# A nanobody interface on a NifU C-terminal domain

A phenylalanine stands out from the helical surface of this site, flanked by aliphatic side chains on one side and acidic ones on the other. It belongs to the target, a NIF system FeS cluster assembly NifU C-terminal domain-containing protein from the Parcubacteria group. The binder is a nanobody of 126 residues.

Target sequence: MQKNKSTNKNIIDQIKKEIDKLRPFIQEDGGDVEFVSFDKKTGTVEVELMGHCVGCPLSTITLKQGLEKNLQQAVPEVKEVIAI

Starting nanobody: EVQLLESGGGLVQPGGSLRLSCAASGFTSVRDLDSWVRQAPGKGPEWVSGIVSKLNFLYYADSVQGRFTISRDNSKNTLYLQMNSLRAEDTAVYYCARAEFFFTRKPEEQLESASRGQGTLVTVSS

Folding the sequences together gives this model.
Amino acid sequence: MQKNKSTNKNIIDQIKKEIDKLRPFIQEDGGDVEFVSFDKKTGTVEVELMGHCVGCPLSTITLKQGLEKNLQQAVPEVKEVIAI
Amino acid sequence: EVQLLESGGGLVQPGGSLRLSCAASGFTSVRDLDSWVRQAPGKGPEWVSGIVSKLNFLYYADSVQGRFTISRDNSKNTLYLQMNSLRAEDTAVYYCARAEFFFTRKPEEQLESASRGQGTLVTVSS
């Protein structure tokens, strides 16, 4: 498929693009998220959660039912998002 | 200033289905978390499901996961809850609610400042 926009580099760029859409809103709430890696074999995206608020910089339910689901929908190669 | 009006409640047998609607006034922002909250007789309010439509974030309580589906029709400014496989314990007054969404808080914790409608009664009984 010569017009396939889902090469390895393109996949990672798409993942970063989706995460970057959310970062300003997360930062406004006192947290942050950064892309760390994508494992093509498992479909696993690793992210780092950061923040200045006491407790959770990003709720677990928002990670799994928000960010992970959005990434799966936009980037079919993504199967799971985990925080390190 | 937001106004919310629920409809679609009724009497249904166990295993049945209902679709609830919530008409909302005004525009939806990226910070709007629209939720369904229910209150059974003699119990406190229980958050059921939520949506941040601008971010396409869909949330469900464990007790309804796989049975209920939240959605929104932006052209009608209407929130929906499709309820399948209903059980007696789902009997409650169902409210829609709008609160400010924060990434750093659980959705159910954000209902403290929510605007709520008057509610619609769902009775699941033989």
């Amino acid at each position: 498929m010569q017009k396939n926009k889902s090469t390895n580099k393109n996949i990672i760029d798409q993942i970063k693009k989706e995460i970057d859409k959310l970062r300003p809103f997360i930062q406004e709430d006192g947290g942050d998220v950064e892309f760390v890696s994508f494992d093509k074999k498992t479909g696993t995206v690793e992210v780092e959660l950061m923040g200045h608020c006491v407790g959770c910089p990003l709720s677990t339910i928002t990670l799994k039912q928000g960010l992970e689901k959005n990434l799966q929908q936009a980037v079919p190669e993504v199967k799971e998002v985990i925080a390190i | 200033e937001v106004q919310l009006l629920e409809s679609g409640g009724g009497l249904v047998q166990p295993g049945g289905s209902l679709r609830l609607s919530c008409a909302a006034s005004g525009f939806t922002s990226v910070r709007d978390l629209d939720s369904w909250v229910r209150q059974a007789p003699g119990k406190g309010p229980e958050w059921v499901s939520g949506i941040v439509s601008k971010l396409n974030f869909l949330y469900y309580a464990d007790s309804v996961q796989g049975r209920f589906t939240i959605s929104r029709d932006n052209s009608k400014n209407t929130l929906y809850l499709q309820m399948n496989s209903l059980r007696a314990e789902d009997t409650a007054v169902y409210y829609c609610a709008r609160a400010e969404f924060f990434f750093t808080r659980k959705p159910e914790e954000q209902l403290e400042s929510a605007s709520r409608g008057q509610g619609t009664l769902v009775t699941v009984s033989s």

Every structure and outcome below is a computed view of the interface, and none is a laboratory measurement. Each design is made from, and compared with, the best so far, called the working design. Numbering runs sequentially along each chain and follows no antibody scheme.

In the starting model, the binder's CDR1 meets target Phe25, Glu28 and Asp29. CDR2 lies along the target's helical stretch from Ile61 to Gln73, and CDR3 reaches between the Phe25 helix and the loop carrying target Leu58 and Ser59.

## CDR3 and the aromatic contacts

Relative to the starting design, a variant with leucine in place of Pro107 is predicted to bind worse. This CDR3 proline rests against target Ile61, whereas the leucine variant cannot be placed reliably. Both side chains are nonpolar, so proline's restraint on the loop may be what matters.

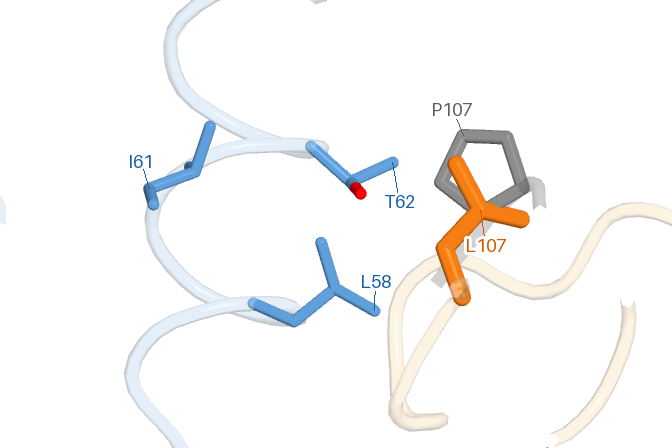
Leucine (orange) in place of binder Pro107 (gray), with target Leu58, Ile61 and Thr62 in blue. Only one of the repeated predictions is pictured each time, with dashes for its possible hydrogen bonds; the text goes by what most predictions agree on, which may be fewer bonds.

With methionine in place of Phe103, the target is predicted to be bound less well than by the working design. The CDR3 ring nestles among target Phe25, Ile26, Asp29, Leu58 and Thr62, while its backbone hydrogen-bonds to Asp29 and the Ser59 backbone. The variant has no dependable pose, and a flexible chain plausibly fills this pocket less well than a flat ring.

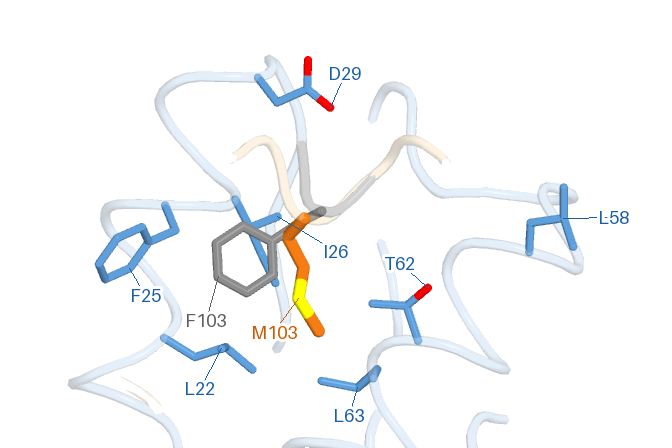
Methionine in place of binder Phe103, among target Phe25, Ile26, Asp29 and Leu58.

When a design combines tyrosine in place of Phe57, histidine in place of Phe101 and tyrosine in place of Thr104, predicted contact with the target weakens. Beforehand, binder Phe57 lies against target Leu22, Thr62, Gly66 and Asn70, Phe101 grazes Asp29 and Thr62, and Thr104 leans on Asp29. The new contacts are uncertain, and added polarity cannot be separated from added bulk.

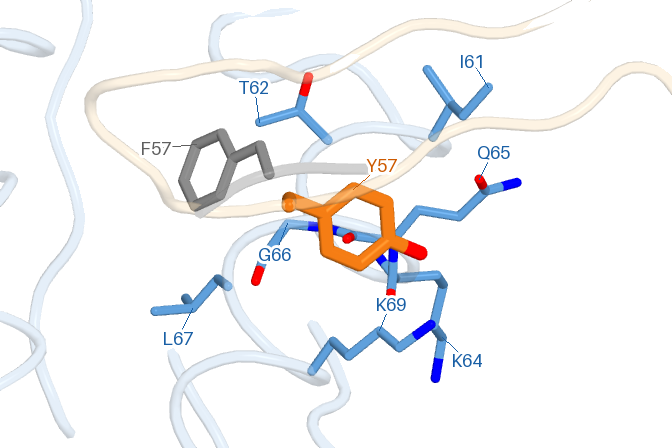
Tyrosine in place of binder Phe57, overlaid on the earlier pose beside target Thr62, Gln65 and Gly66.

Introduced alone, tyrosine in place of Phe103 is a predicted setback for binding. The variant's position is unresolved, but its only addition is a hydroxyl. The largely nonpolar pocket by target Phe25 and Ile26 may offer that group neither room nor a partner.

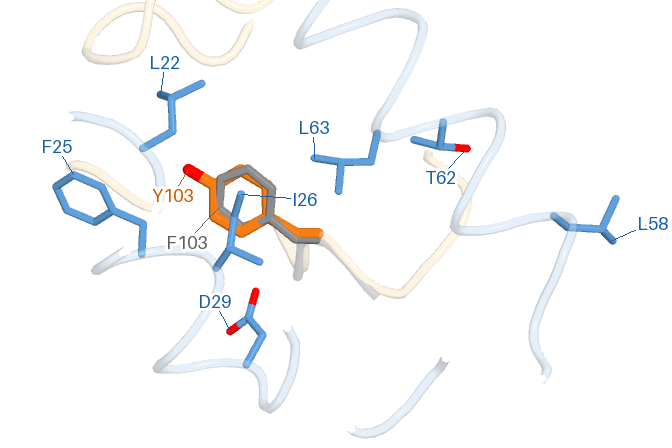
Tyrosine in place of binder Phe103, among target Leu22, Phe25, Ile26 and Leu63.

## CDR2 and its neighbouring loops

Carrying tyrosine in place of Phe57 and asparagine in place of Phe101, the nanobody is expected to be a weaker binder than the working design. No trustworthy arrangement emerges. A hydroxyl near target Leu22 could be unwelcome, or binder Phe101, despite scant target contact, could help support CDR3.

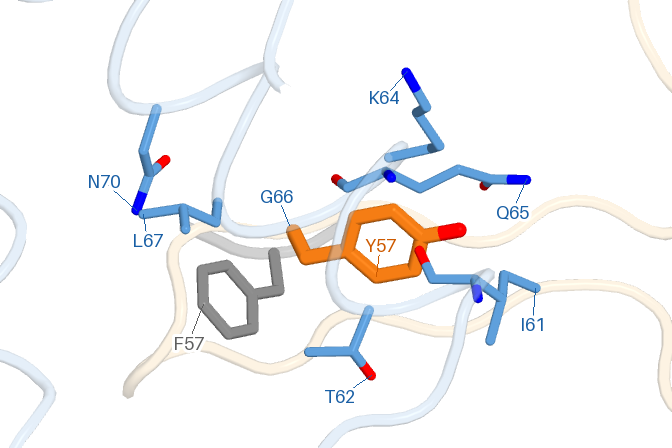
Tyrosine in place of binder Phe57, overlaid on the earlier pose near target Thr62, Gly66 and Asn70.

Relative to the working design, a variant with glutamate in place of Val30 and serine in place of Phe57 is predicted to bind worse. Binder Val30 covers target Phe25, and Phe57 covers Leu22 and Gly66. The replacements cannot be located with confidence, but both bring polar groups to positions that shield nonpolar surface, so either could be responsible.

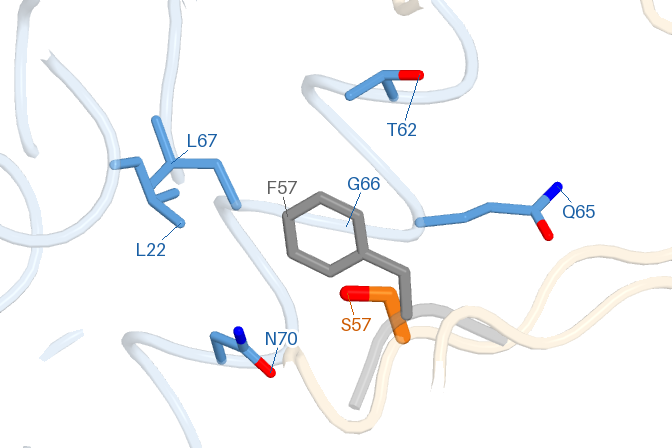
Serine in place of binder Phe57, overlaid on the earlier pose near target Leu22, Gly66 and Asn70.

Following swaps that put glutamine in place of Phe57 and tyrosine in place of Phe103, the target is expected to be bound less well. Both original rings sit against the target, and the variant lacks a reliable pose. Because Tyr103 is already unfavorable alone, this design says little about glutamine.

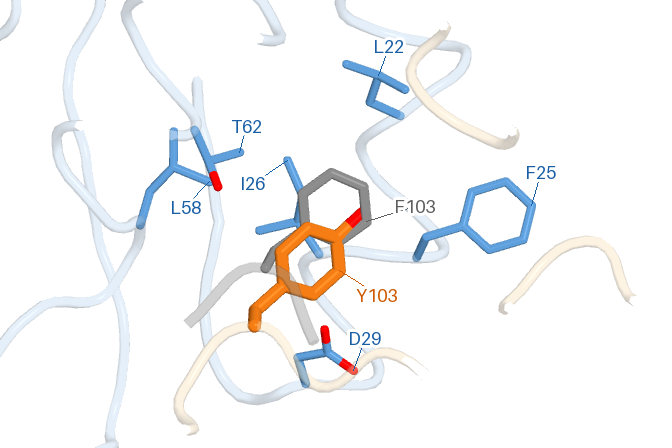
Tyrosine in place of binder Phe103, overlaid on the earlier pose among target Phe25, Ile26 and Asp29.

When aspartate in place of Asn56 accompanies phenylalanine in place of Thr104, modelled contact with the target weakens. Binder Asn56 hydrogen-bonds to target Gln73, and Thr104 touches Asp29. With the new geometry unsettled, the charge in CDR2 and the bulk in CDR3 both remain possible causes.

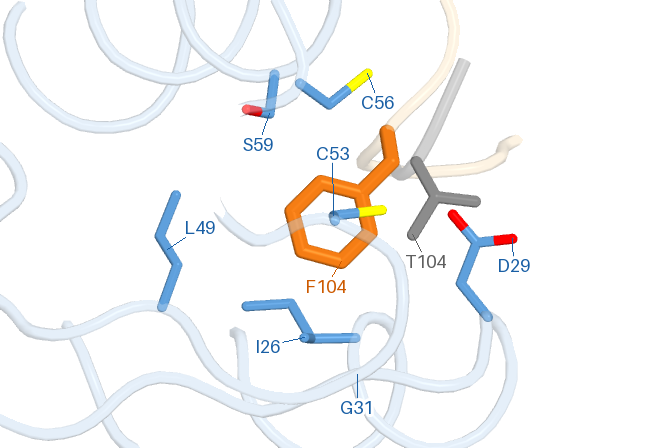
Phenylalanine in place of binder Thr104, with target Ile26, Asp29, Cys56 and Ser59.

Introduced into this binder, valine in place of Asn56 is a computed setback for binding. The hydrogen bond to target Gln73 gives way to an uncertain pose. Valine has no polar side-chain group, and its branching next to the backbone may suit this part of CDR2 poorly.

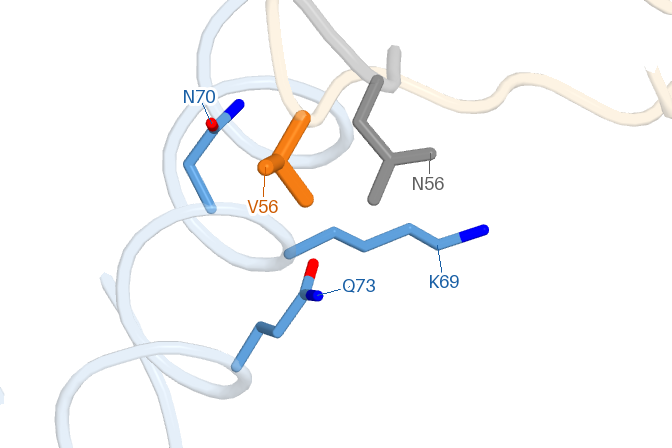
Valine in place of binder Asn56, beside target Lys69, Asn70 and Gln73.

Carrying histidine in place of Phe57, tyrosine in place of Leu58 and tyrosine in place of Phe103, the nanobody is predicted to be a weaker binder than the working design. Binder Leu58 only brushes target Gln65 beforehand, and no new contacts can be assigned. Tyr103 could account for the loss by itself. The starting sequence remains the working design.

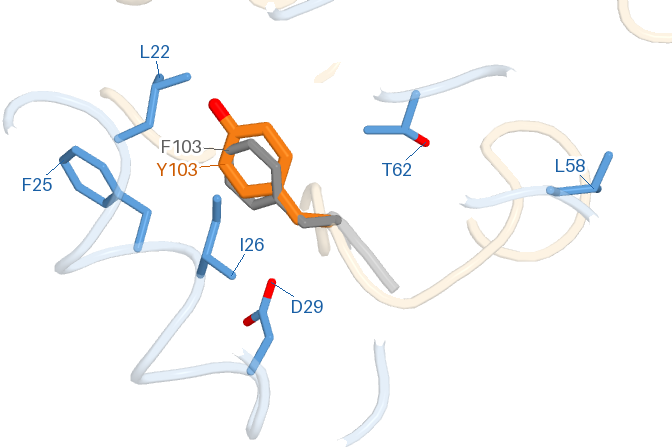
Tyrosine in place of binder Phe103, with target Phe25, Ile26, Leu58 and Thr62.

Relative to the working design, a variant with glycine in place of Asn56 and threonine in place of Arg105 is predicted to bind far better. Gly56 hydrogen-bonds to target Gln73 through its backbone. Where Arg105 scarcely reaches target Ser59, the Thr105 backbone bonds to Thr62.

Elsewhere, binder Leu55 gains contact with target Phe25, and binder Leu58 with Lys69. Binder Tyr59 leaves Ile61 and redirects its hydrogen bond to the Thr62 backbone, while framework Tyr60 loses its backbone bond to Gln65. The smaller residues may let the loops settle differently, though neither swap can be credited alone. Both are carried forward.

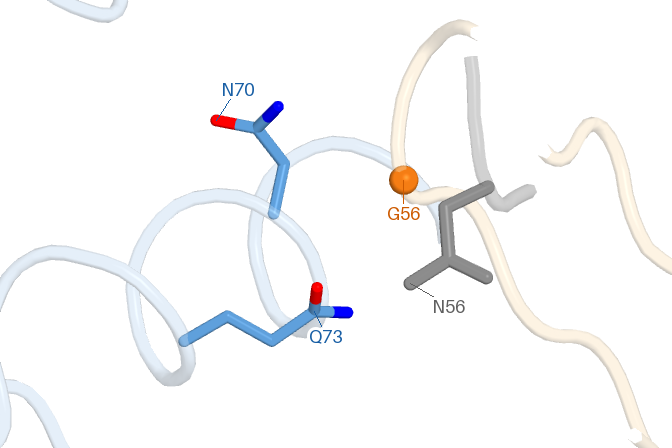
Glycine in place of binder Asn56, beside target Asn70 and Gln73.

## Around target Thr62 and Asp29

With glutamine in place of Tyr59, the target is predicted to be bound far less well than by the new working design. This CDR2 tyrosine lies across target Thr62, Gln65 and Gly66 and bonds to the Thr62 backbone. The variant cannot be positioned reliably. Glutamine can also form hydrogen bonds, but presumably lacks the ring's reach and broad face.

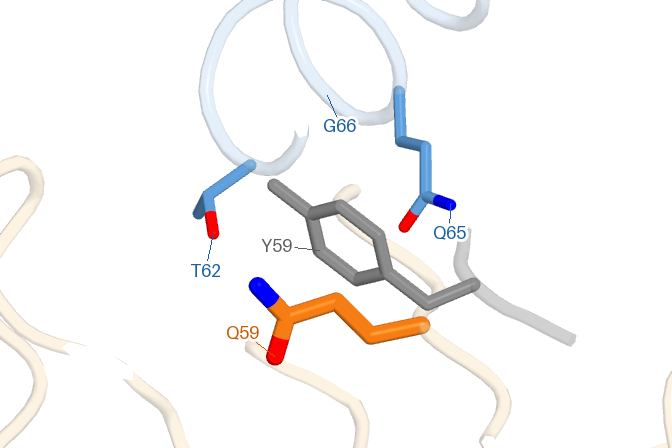
Glutamine in place of binder Tyr59, beside target Thr62, Gln65 and Gly66.

When threonine is put in place of Phe102, binding is expected to strengthen. At this stage either side chain only skims target Asp29 and Thr62, so the contacts do not explain the gain. Thr102 joins the working design.

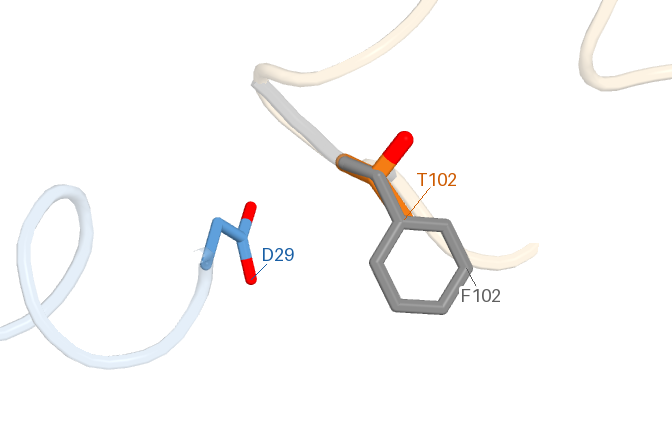
Threonine in place of binder Phe102, near target Asp29.

Introduced together, asparagine in place of Leu58 and leucine in place of Phe103 are a large predicted setback. In the working design, binder Leu58 rests on target Lys69, and Phe103 sits among Phe25, Ile26, Asp29 and Leu63. The variant's pose is indeterminate, and poorer packing at either position could contribute.

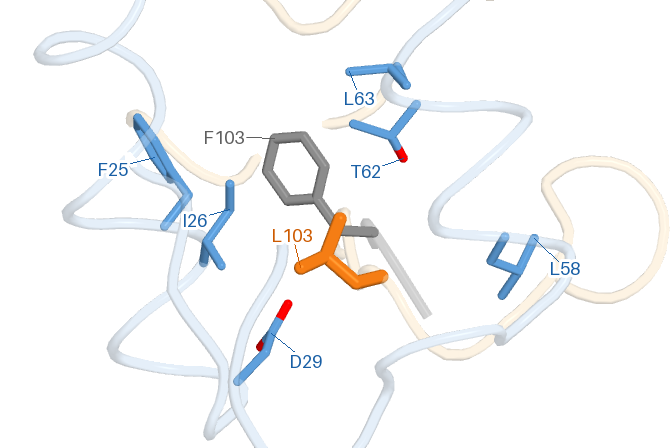
Leucine in place of binder Phe103, among target Phe25, Ile26, Asp29 and Leu63.

Carrying tryptophan in place of Phe103, the nanobody is expected to be a far weaker binder than the working design. No credible placement emerges for the larger ring. Taken with methionine and tyrosine, this suggests that the pocket by target Phe25 and Ile26 selects for size and shape as well as hydrophobicity.

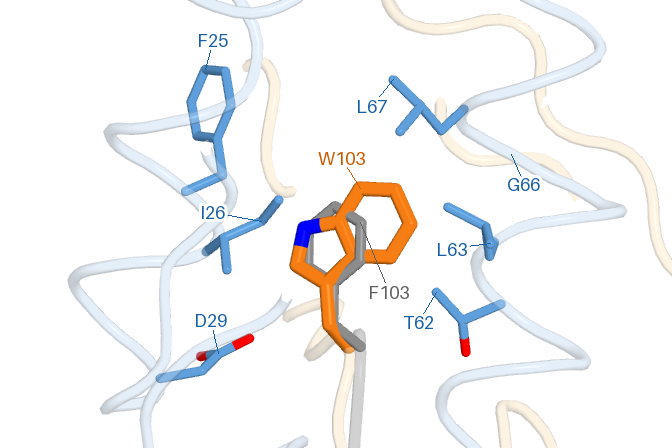
Tryptophan in place of binder Phe103, among target Phe25, Ile26, Leu63 and Leu67.

## The CDR2 face and the interface margins

Relative to the working design, a variant with methionine in place of Tyr59 and leucine in place of Lys106 is predicted to bind far worse. Met59 keeps only the contact with target Gln65. Leu106 settles against target Leu58 and Ile61, where lysine hardly engages the surface.

Binder Leu58 also loses target Lys69, and the backbone bonds from binder Gly56 to Asn70 and from Phe103 to Ser59 disappear. The new packing apparently cannot offset these losses. Removal of the tyrosine is a plausible cause, given the glutamine result, but is not isolated here.

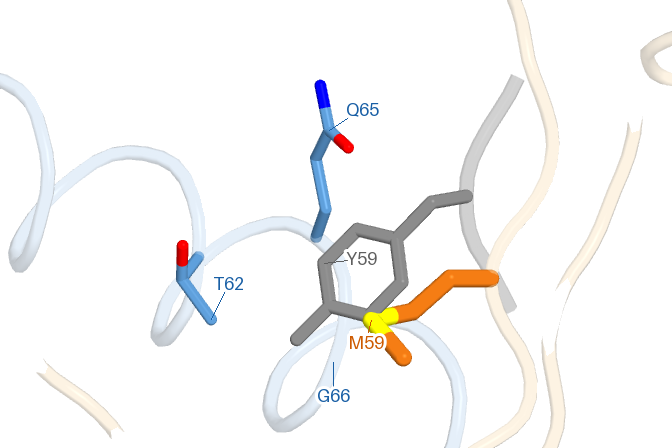
Methionine in place of binder Tyr59, beside target Thr62, Gln65 and Gly66.

Following swaps that put glycine in place of Arg31, arginine in place of Gly56 and glycine in place of Leu58, the target is expected to be bound far less well. Binder Arg31 forms salt bridges with target Glu28 and Asp29 and bonds to the Phe25 backbone. Gly56 bonds to target Asn70 and Gln73, and binder Leu58 meets Lys69. Without a dependable new pose, lost charge pairing, crowding at position 56 and lost packing all remain candidates.

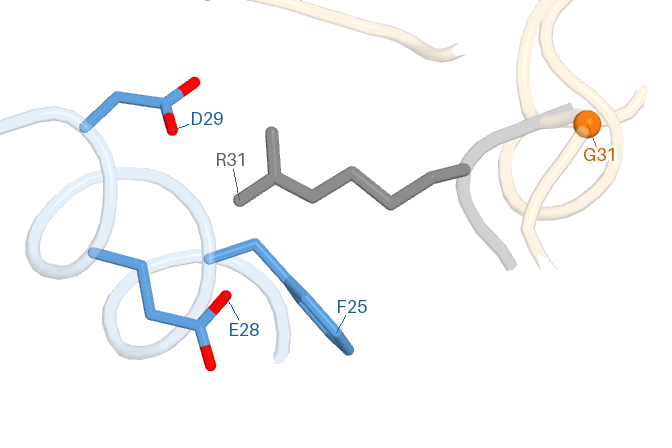
Glycine in place of binder Arg31, overlaid on the earlier pose beside target Phe25, Glu28 and Asp29.

When a design combines serine in place of Gly56, leucine in place of Phe57 and arginine in place of Lys106, predicted binding strengthens. Ser56 retains the backbone bond to target Gln73 but loses that to Asn70. Leu57 likewise gives up Asn70 while still covering Leu22 and Gly66, which suggests that an aliphatic side chain suffices there. Arg106 stays as peripheral as the lysine, and binder Leu58 gains contact with Gln73. These mixed changes do not clearly explain the gain or single out a swap. All are kept.

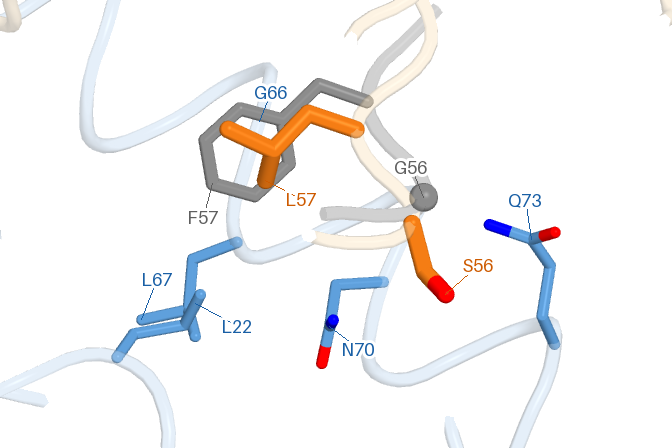
Leucine in place of binder Phe57 and serine in place of Gly56, with target Leu22, Gly66, Asn70 and Gln73.

## The interface as a whole

This last design is the best overall and is predicted to bind far better than the start. It differs by Ser56, Leu57, Thr102, Thr105 and Arg106, and its interface is modelled with confidence.

Final nanobody: EVQLLESGGGLVQPGGSLRLSCAASGFTSVRDLDSWVRQAPGKGPEWVSGIVSKLSLLYYADSVQGRFTISRDNSKNTLYLQMNSLRAEDTAVYYCARAEFTFTTRPEEQLESASRGQGTLVTVSS

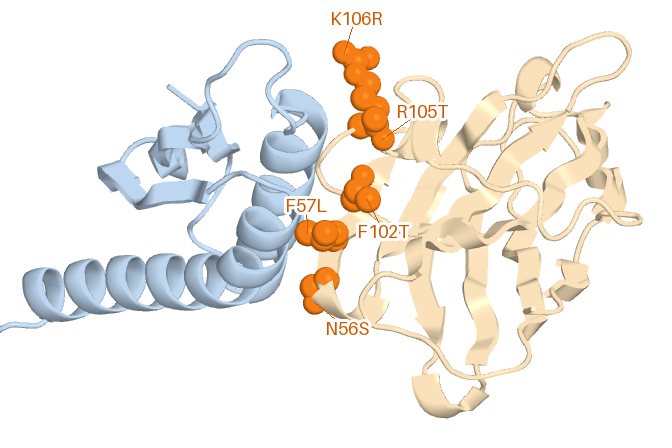
The final complex, with the target pale blue, the binder pale orange and side chains that differ from the start as orange spheres.

The predictions favor phenylalanine at binder position 103, seated among target Phe25, Ile26, Asp29 and Leu63, and tyrosine at 59, lying along the helix and bonding to the Thr62 backbone. Single swaps support both. On less direct evidence, they favor arginine at 31 opposite target Glu28 and Asp29, and nonpolar side chains at 30, 55, 57 and 58 to cover target Leu22, Phe25, Gly66 and Lys69.

Small residues appear to suit the positions beside these contacts. Threonine at 102 helps by itself, while glycine or serine at 56 and threonine at 105, which bond through their backbones, are favored only as parts of combined swaps. The changes to avoid are reshaping Phe103, removing the Tyr59 ring, and placing valine at 56 or leucine at 107. Polar residues at 57 also warrant caution, although they are tested only alongside other swaps.